Side-chain choices for a nanobody against a DUF4332 protein

The starting design is a 119-residue nanobody (VHH) that sits across helices and loops of its target, a DUF4332 domain-containing protein from Cyanobacteriota. All structures and outcomes here are computed rather than measured, so real binding may differ.

Target sequence: MASCNWAIADLPGLSEEHQKLLNANDIRTTHQLLLATQSPKAKHDLAAKLQIHPQYVSKWIALADLARLKSVGVEYCGLILHCGIASVPQLAQTPFNRLHQSIVKLHVANMRRRDLAPSVGIVKQWVAEAKNLA

Starting design: EVQLVESGGGLVQPGGSLRLSCAASGFTFSPSSMSWVRQAPGKGLEWVATIYAVDGSTDYVDSVKGRFTISRDNAKKSLYLQMNSLRAEDTAVYYCAKISWDDDIKLYRGQGTLVTVSS

Predicted starting complex, target first:
């Protein structure tokens, strides 16, 4: 199953400073980030090396993992994380109608714009792809 | 940084046509779904159309279905709105838009392009 790989700069919410820190440590892509952080120790070691709180690294890993899905990408990985879903395996186990309802609630709460939410069909595609990749 | 620059607005008679363009920069365009929104004088923003990046599917507000066509050119990082059979109620500032879901959930739009439909 194809897995998308993005420049670190494409991830939402990654500051220019954090991008430079990751690049200086030879992490330029989401795939490299995931390879470098395959254990709790590896996550902690990277955070210590960059002199940042480990929750930054955990957030970046979640975004990078979710962005592996073609229909999610860097466009929707942040939205899915806002719904409380932090990994492809977790997304695969989430009922797509329930997820869509959460997404609509977020659009209303944050922008008063239900009409800007991705369709239920797009959300169904996210879950289906997660099941195939997980 | 996300930059969106709309163009192609102008004065047109009812029944006429206009083609809006949006030049995008500062983000990876091809995987991003894009929208047109508009604001009539003294009113809030109204969603007009969306083109989804994953499959190219489109969706429109009922009032413009059959008259407006959203399209994109990923090589040129451009979004378009072909507007036909224009009506006075289509008079608005039209904005190219995208949503960001980082820590600061935000609707990005440009400065807009004015479309006036009048006799």

Residues are numbered sequentially along each chain, not by an antibody scheme. All three of the nanobody's binding loops (CDRs) take part. In CDR1, T28 and S33 hydrogen-bond to target D10 and E75, respectively, and P31 rests on target W6. In CDR2, Y52 meets target I122 and V54 meets target S71. In CDR3, W101 lies among target G78, L79, H82, L106, H107 and M111, while D103 forms a salt bridge with target K59. Framework residues L45 and W47 reach the target's stretch from R113 to L116.

1. Q: In which direction do T28->R and P31->Y together shift affinity for the target? A: Upward; predicted affinity rises over the starting design. In CDR1, arginine replaces threonine's hydrogen bond to target D10 with packing and a salt bridge, matching a positive charge to a negative one. The broad tyrosine ring keeps proline's contact with target W6 and extends to D10 and V74. Either mutation could explain the gain, and both are carried forward in the best design so far.

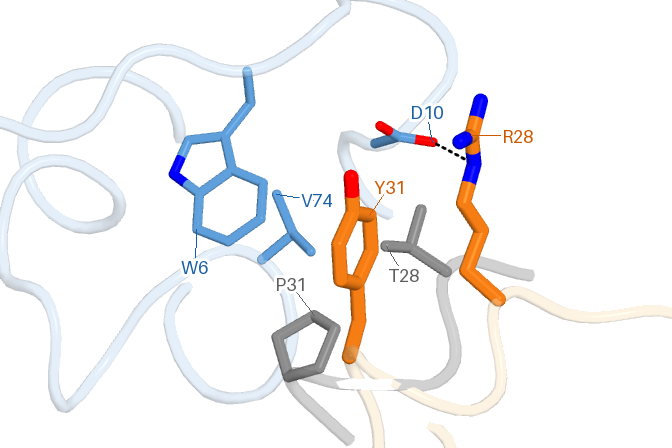
T28->R and P31->Y beside target W6, D10 and V74, with old side chains in gray, new ones in orange and target residues in blue. Here and below, any dashes link polar atoms that lie close in one sampled model; some don't hold up in repeat predictions, and the text doesn't count them.

2. Q: The next design carries D102->I. Would you agree with a colleague who expects it to bind more poorly than the best design so far? A: Yes, predicted binding is weaker. At this CDR3 position, both residues touch target P12 and hydrogen-bond through the backbone to target H82. Nearby, binder W101 gains target H107 and P118 but loses G78, and binder I105 leaves target H82. The branched side chain may unsettle the loop, and D102 stays.

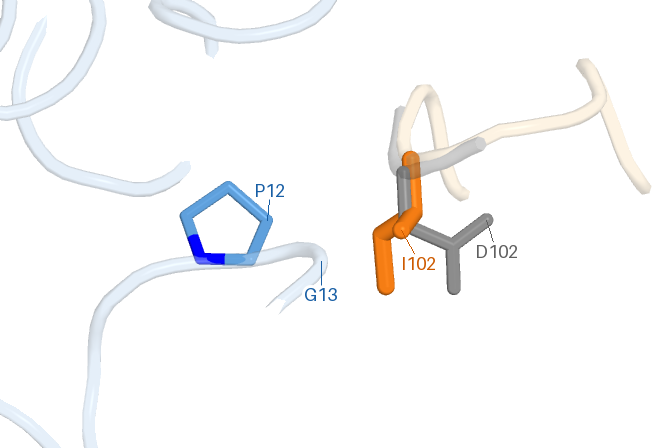
D102->I with target P12 and G13.

3. Q: How about S32->Y: good idea or bad idea for binding? A: Good idea; predicted affinity rises sharply. Serine at this CDR1 position only grazes target E75, whereas tyrosine lies against it. The ring probably covers surface that the small serine leaves open, since even a charged glutamate offers a carbon stem for packing. This becomes the best design so far.

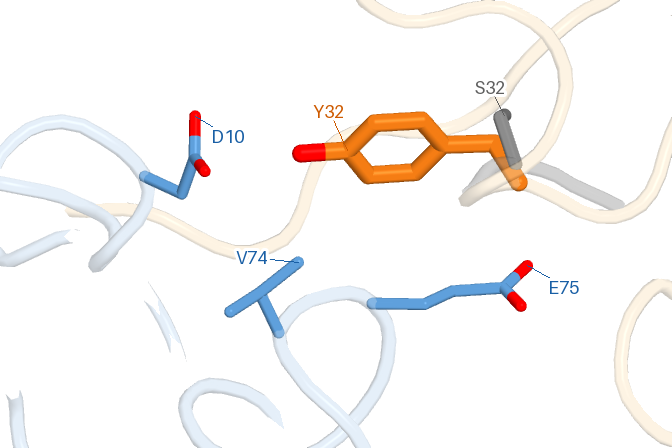
S32->Y with target D10, V74 and E75.

4. Q: Can Y31->H be regarded as beneficial for engaging the target? A: No, it is predicted to be detrimental. Histidine keeps this CDR1 position against target W6 and V74 but loses tyrosine's contact with D10. The smaller, more polar ring seems to cover the patch less fully, and Y31 is kept.

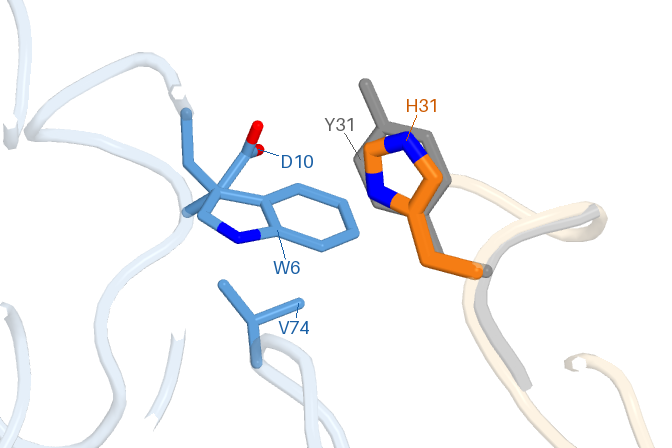
Y31->H with target W6, D10 and V74.

5. Q: Does the A53->W design bind less well than the best design so far? A: Yes, far less well in the prediction. Alanine in CDR2 scarcely reaches target E75, while tryptophan presses against target W6 and K70, and binder W101 picks up target H82. These added contacts do not explain the loss. The large ring may be hard to accommodate without strain, and A53 stays.

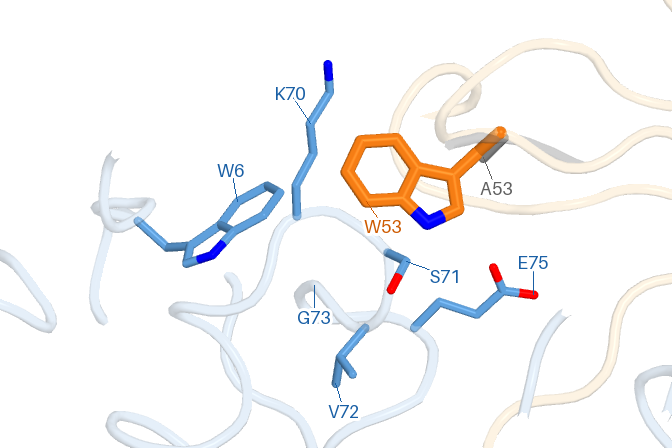
A53->W with target W6, K70, S71, V72, G73 and E75.

6. Q: Is the pair Y32->N and W101->A neutral as far as binding goes? A: No, it is predicted to be highly detrimental. In CDR1, asparagine all but loses tyrosine's contact with target E75. In CDR3, alanine keeps target G78 and L79 but gives up L106, H107 and M111, although binder I105 now meets target L79 and L106. Removing both rings probably leaves the interface underfilled, but their shares of the loss cannot be separated. Neither mutation is kept.

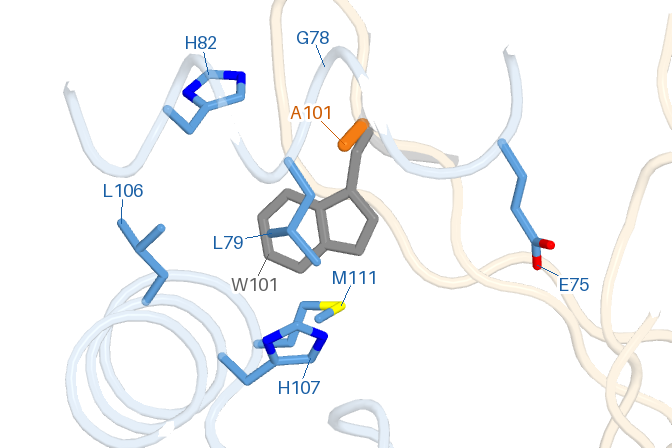
W101->A with target E75, G78, L79, H82, L106, H107 and M111.

7. Q: Which way does Y32->I move affinity? A: Downward; computed affinity drops steeply. Isoleucine touches target E75 as tyrosine does, yet the neighboring binder residue Y31 loses target D10 and V74. Hydrophobic contact alone therefore seems insufficient, and the flat ring may also help position the rest of CDR1. Y32 stays.

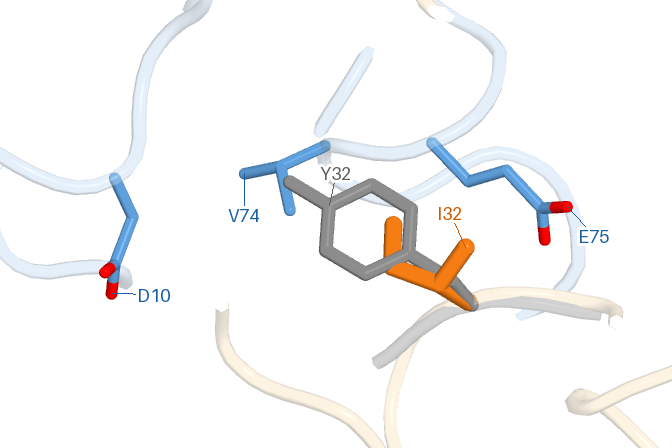
Y32->I with target D10, V74 and E75.

8. Q: This design combines Y32->K and S33->M. Is it true, as a colleague thinks, that it binds more poorly than the best design so far? A: Yes, modelled binding is much weaker. Lysine lies against target E75 in tyrosine's place, but no salt bridge appears despite the opposite charges. Methionine keeps the backbone hydrogen bond to target E75 and touches Y76, but lacks the serine hydroxyl that bonds to both. Beyond CDR1, binder V54 loses target K70, and binder W101 trades target L106 and M111 for Y76, H107 and P118. Either mutation could be responsible, and both are dropped.

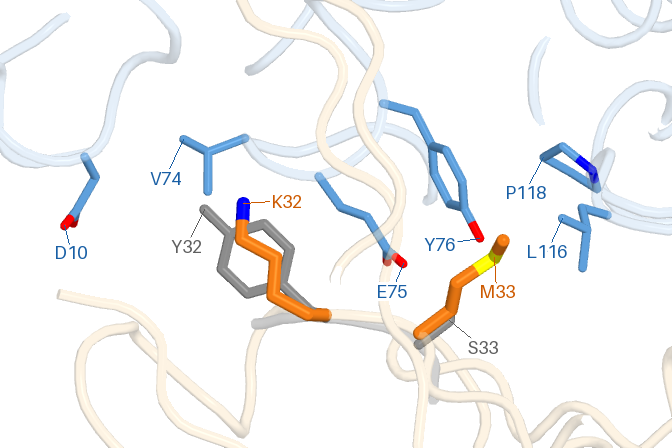
Y32->K and S33->M with target D10, V74, E75, Y76, L116 and P118.

9. Q: And W101->Y: good idea or bad? A: Good idea; affinity is expected to rise. Tyrosine keeps this CDR3 position on target G78, L79 and H107, gives up tryptophan's contacts with L106 and M111, and adds packing against Y76 and a hydrogen bond to H107. A slimmer ring with a hydroxyl may better suit this partly polar surface. Y101 joins R28, Y31 and Y32 in the best design so far.

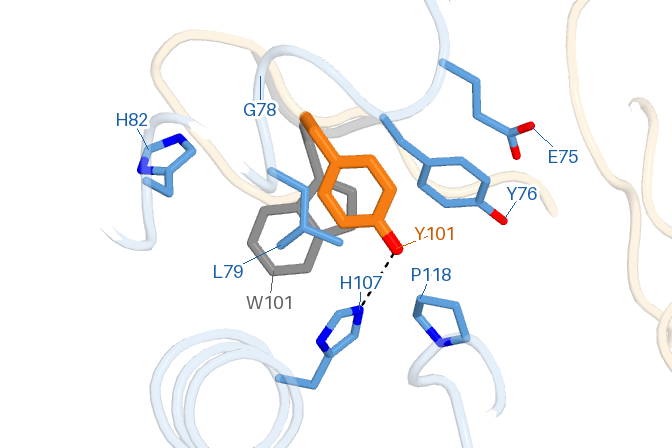
W101->Y with target E75, Y76, G78, L79, H82, H107 and P118.

10. Q: Does D59->Q count as beneficial for engaging the target? A: No, it is predicted to be inconsequential. Aspartate and glutamine at this CDR2 position both merely brush target S119, so the change in charge and length probably has little to act on. D59 stays.

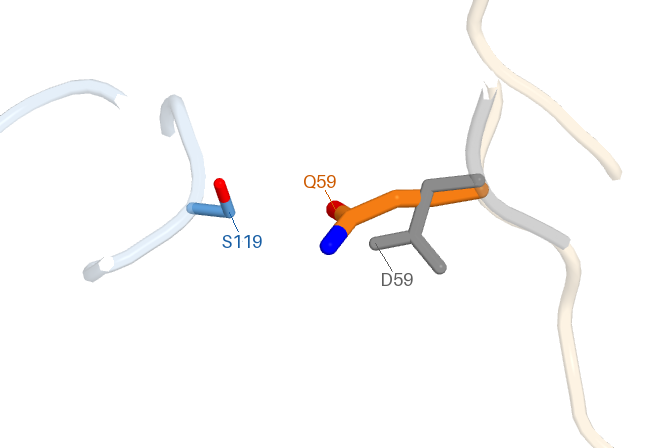
D59->Q with target S119.

11. Q: With D55->G and D102->G, does the nanobody bind less well than the best design so far? A: No, it is predicted to bind about as well. In CDR2, position 55 loses only a faint contact with target Q125. In CDR3, G102 loses target P12 but keeps the hydrogen bond to H82, which needs only a backbone. Elsewhere, binder D59 gains a hydrogen bond to target S119, and binder Y32 loses a contact it now has with target V74. Neither aspartate appears essential, but the mutations are not carried forward.

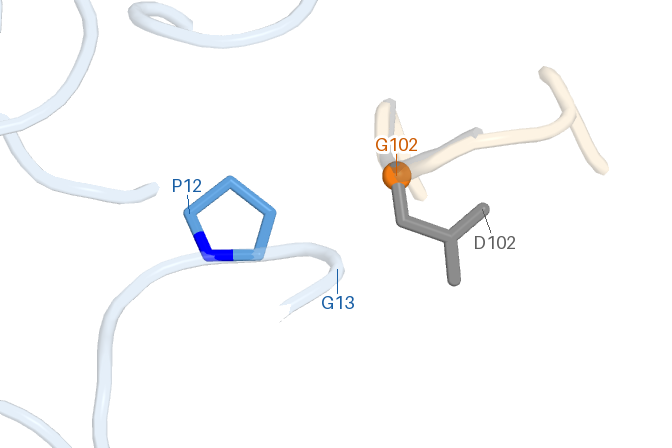
D102->G with target P12 and G13.

12. Q: Is Y52->L a neutral mutation for binding? A: Yes, roughly neutral in the prediction. Tyrosine in CDR2 rests on target P118 and I122 and hydrogen-bonds to the backbone of S119, while leucine only skims target Y76 and I122. The contacts do not explain why this costs so little. Y52 remains.

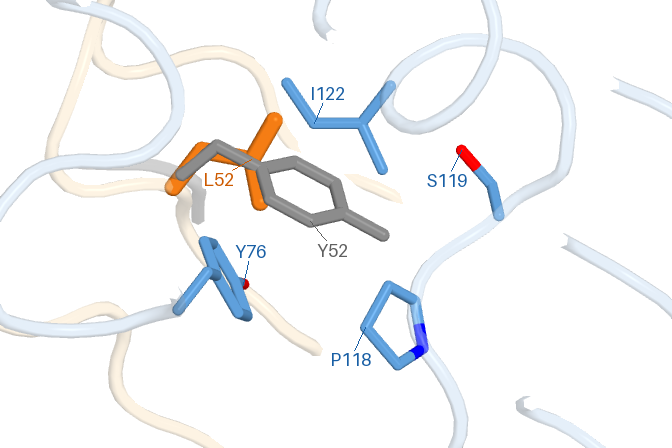
Y52->L with target Y76, P118, S119 and I122.

13. Q: In which direction does D102->G alone shift affinity? A: Neither; predicted affinity is about unchanged. Glycine again gives up target P12 and preserves the backbone bond to H82, and binder Y32 again loses target V74. This supports the view that the aspartate side chain adds little. The best design so far is unchanged.

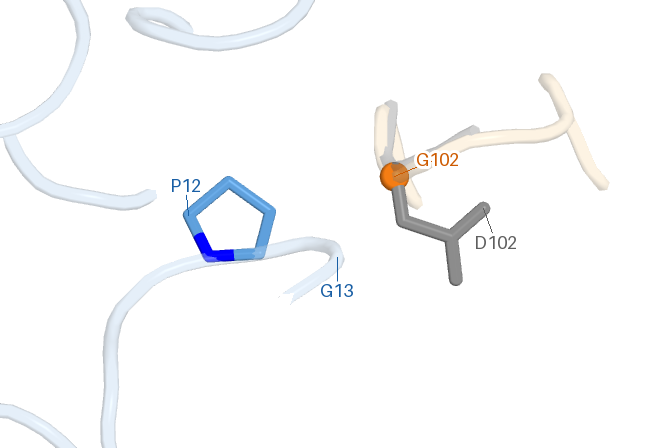
D102->G with target P12 and G13.

14. Q: D102->I now sits beside Y101. Would you side with a colleague who expects poorer binding than in the best design so far? A: Yes, computed binding is weaker here too. Isoleucine keeps target P12 but this time loses the backbone bond to H82, which binder D103 takes up. Binder Y101 loses target G78, and binder I105 exchanges target H82 for H107. Since glycine is tolerated, the likely trouble is isoleucine's branched bulk rather than the missing charge. D102 stays.

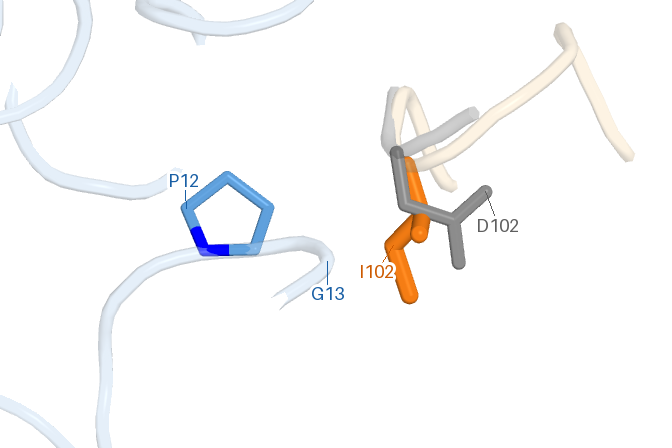
D102->I with target P12 and G13.

15. Q: Y32->N with Y101->K: good idea or bad idea? A: Bad idea; predicted binding falls a long way. Where Y32 covers target V74 and E75, asparagine hardly reaches E75. Lysine at 101 retains target Y76 and L79 but loses G78 and H107, hydrogen bond included. Binder I105 moves from target H82 to L79 and H107, and binder Y52 loses target P118. A short amide and a flexible, charged chain probably replace the rings poorly, though neither is tested alone. Both tyrosines stay.

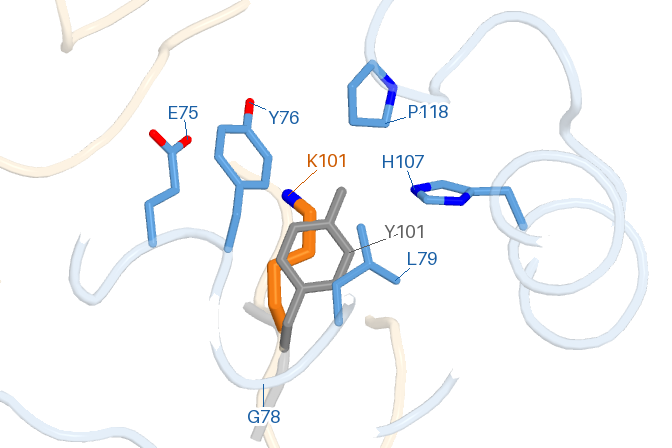
Y101->K with target E75, Y76, G78, L79, H107 and P118.

16. Q: Can Y32->L with D103->Y be considered beneficial? A: No, the pair is expected to weaken binding. Leucine in CDR1 keeps target E75 but loses V74. In CDR3, tyrosine exchanges aspartate's salt bridge with target K59 for packing against target G13 and a hydrogen bond to its backbone. The cost could come from the lost ring, the lost charge pair or both, and neither mutation is kept.

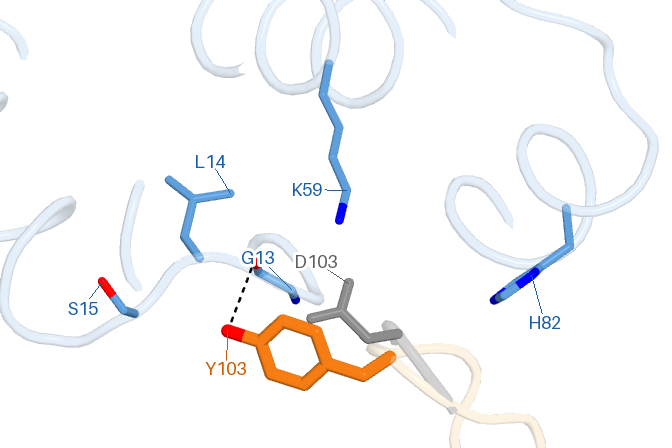
D103->Y with target G13, L14, S15, K59 and H82.

17. Q: Does the I105->D design bind less well than the best design so far? A: No, modelled binding is comparable. Isoleucine in CDR3 nestles against target H82, N110 and M111, whereas aspartate hydrogen-bonds to H82 and N110. Binder Y32 also loses target V74. The new polar bonds may offset the lost packing, and I105 stays.

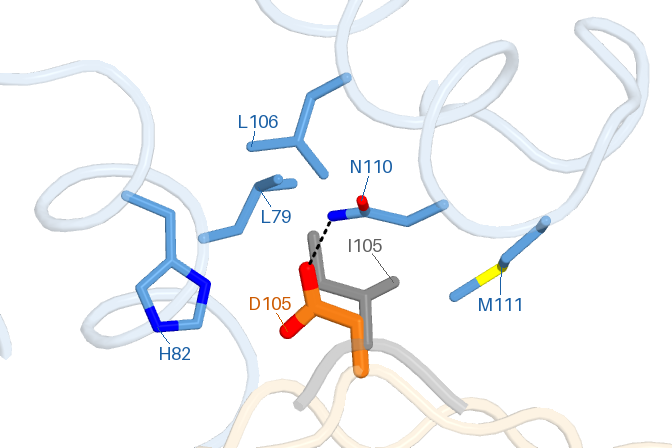
I105->D with target L79, H82, L106, N110 and M111.

The best design overall is design 9, carrying T28->R, P31->Y, S32->Y and W101->Y. It is predicted to bind far better than the starting design, and its interface is modelled with confidence.

Final design: EVQLVESGGGLVQPGGSLRLSCAASGFRFSYYSMSWVRQAPGKGLEWVATIYAVDGSTDYVDSVKGRFTISRDNAKKSLYLQMNSLRAEDTAVYYCAKISYDDDIKLYRGQGTLVTVSS

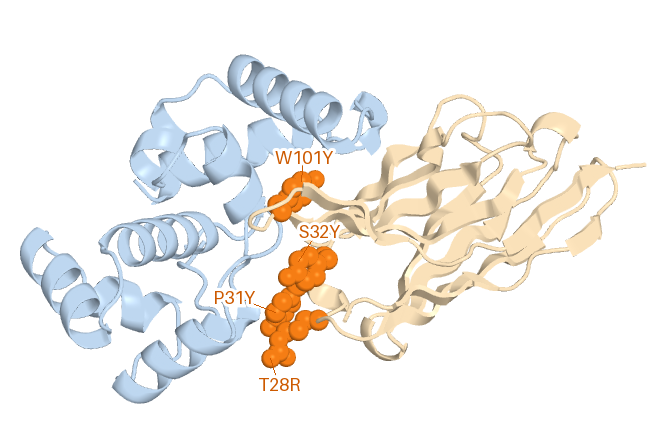
The whole final complex, with the target in pale blue, the binder in pale orange and the side chains that differ from the start as orange spheres.

Against this target, the predictions favor tyrosines at binder positions 31, 32 and 101. Y31 covers target W6, D10 and V74. Y32 lies on target V74 and E75 and brings a large predicted gain on its own. Y101 outdoes tryptophan, packing against target Y76, G78 and L79 while hydrogen-bonding to H107. The favored design also pairs R28 with target D10, D103 with target K59, and the S33 hydroxyl with target E75 and Y76, although none of these is varied alone. Binder W47, I99 and L107 supply hydrophobic contact around target L116, and their importance is untested.

The predictions tolerate leucine at binder position 52, glutamine at 59, aspartate at 105 and glycine at 102, with or without glycine at 55. They argue against tryptophan at 53, isoleucine at 102 and histidine at 31. They also favor keeping the ring at 32, since every design that replaces it is predicted to bind more weakly.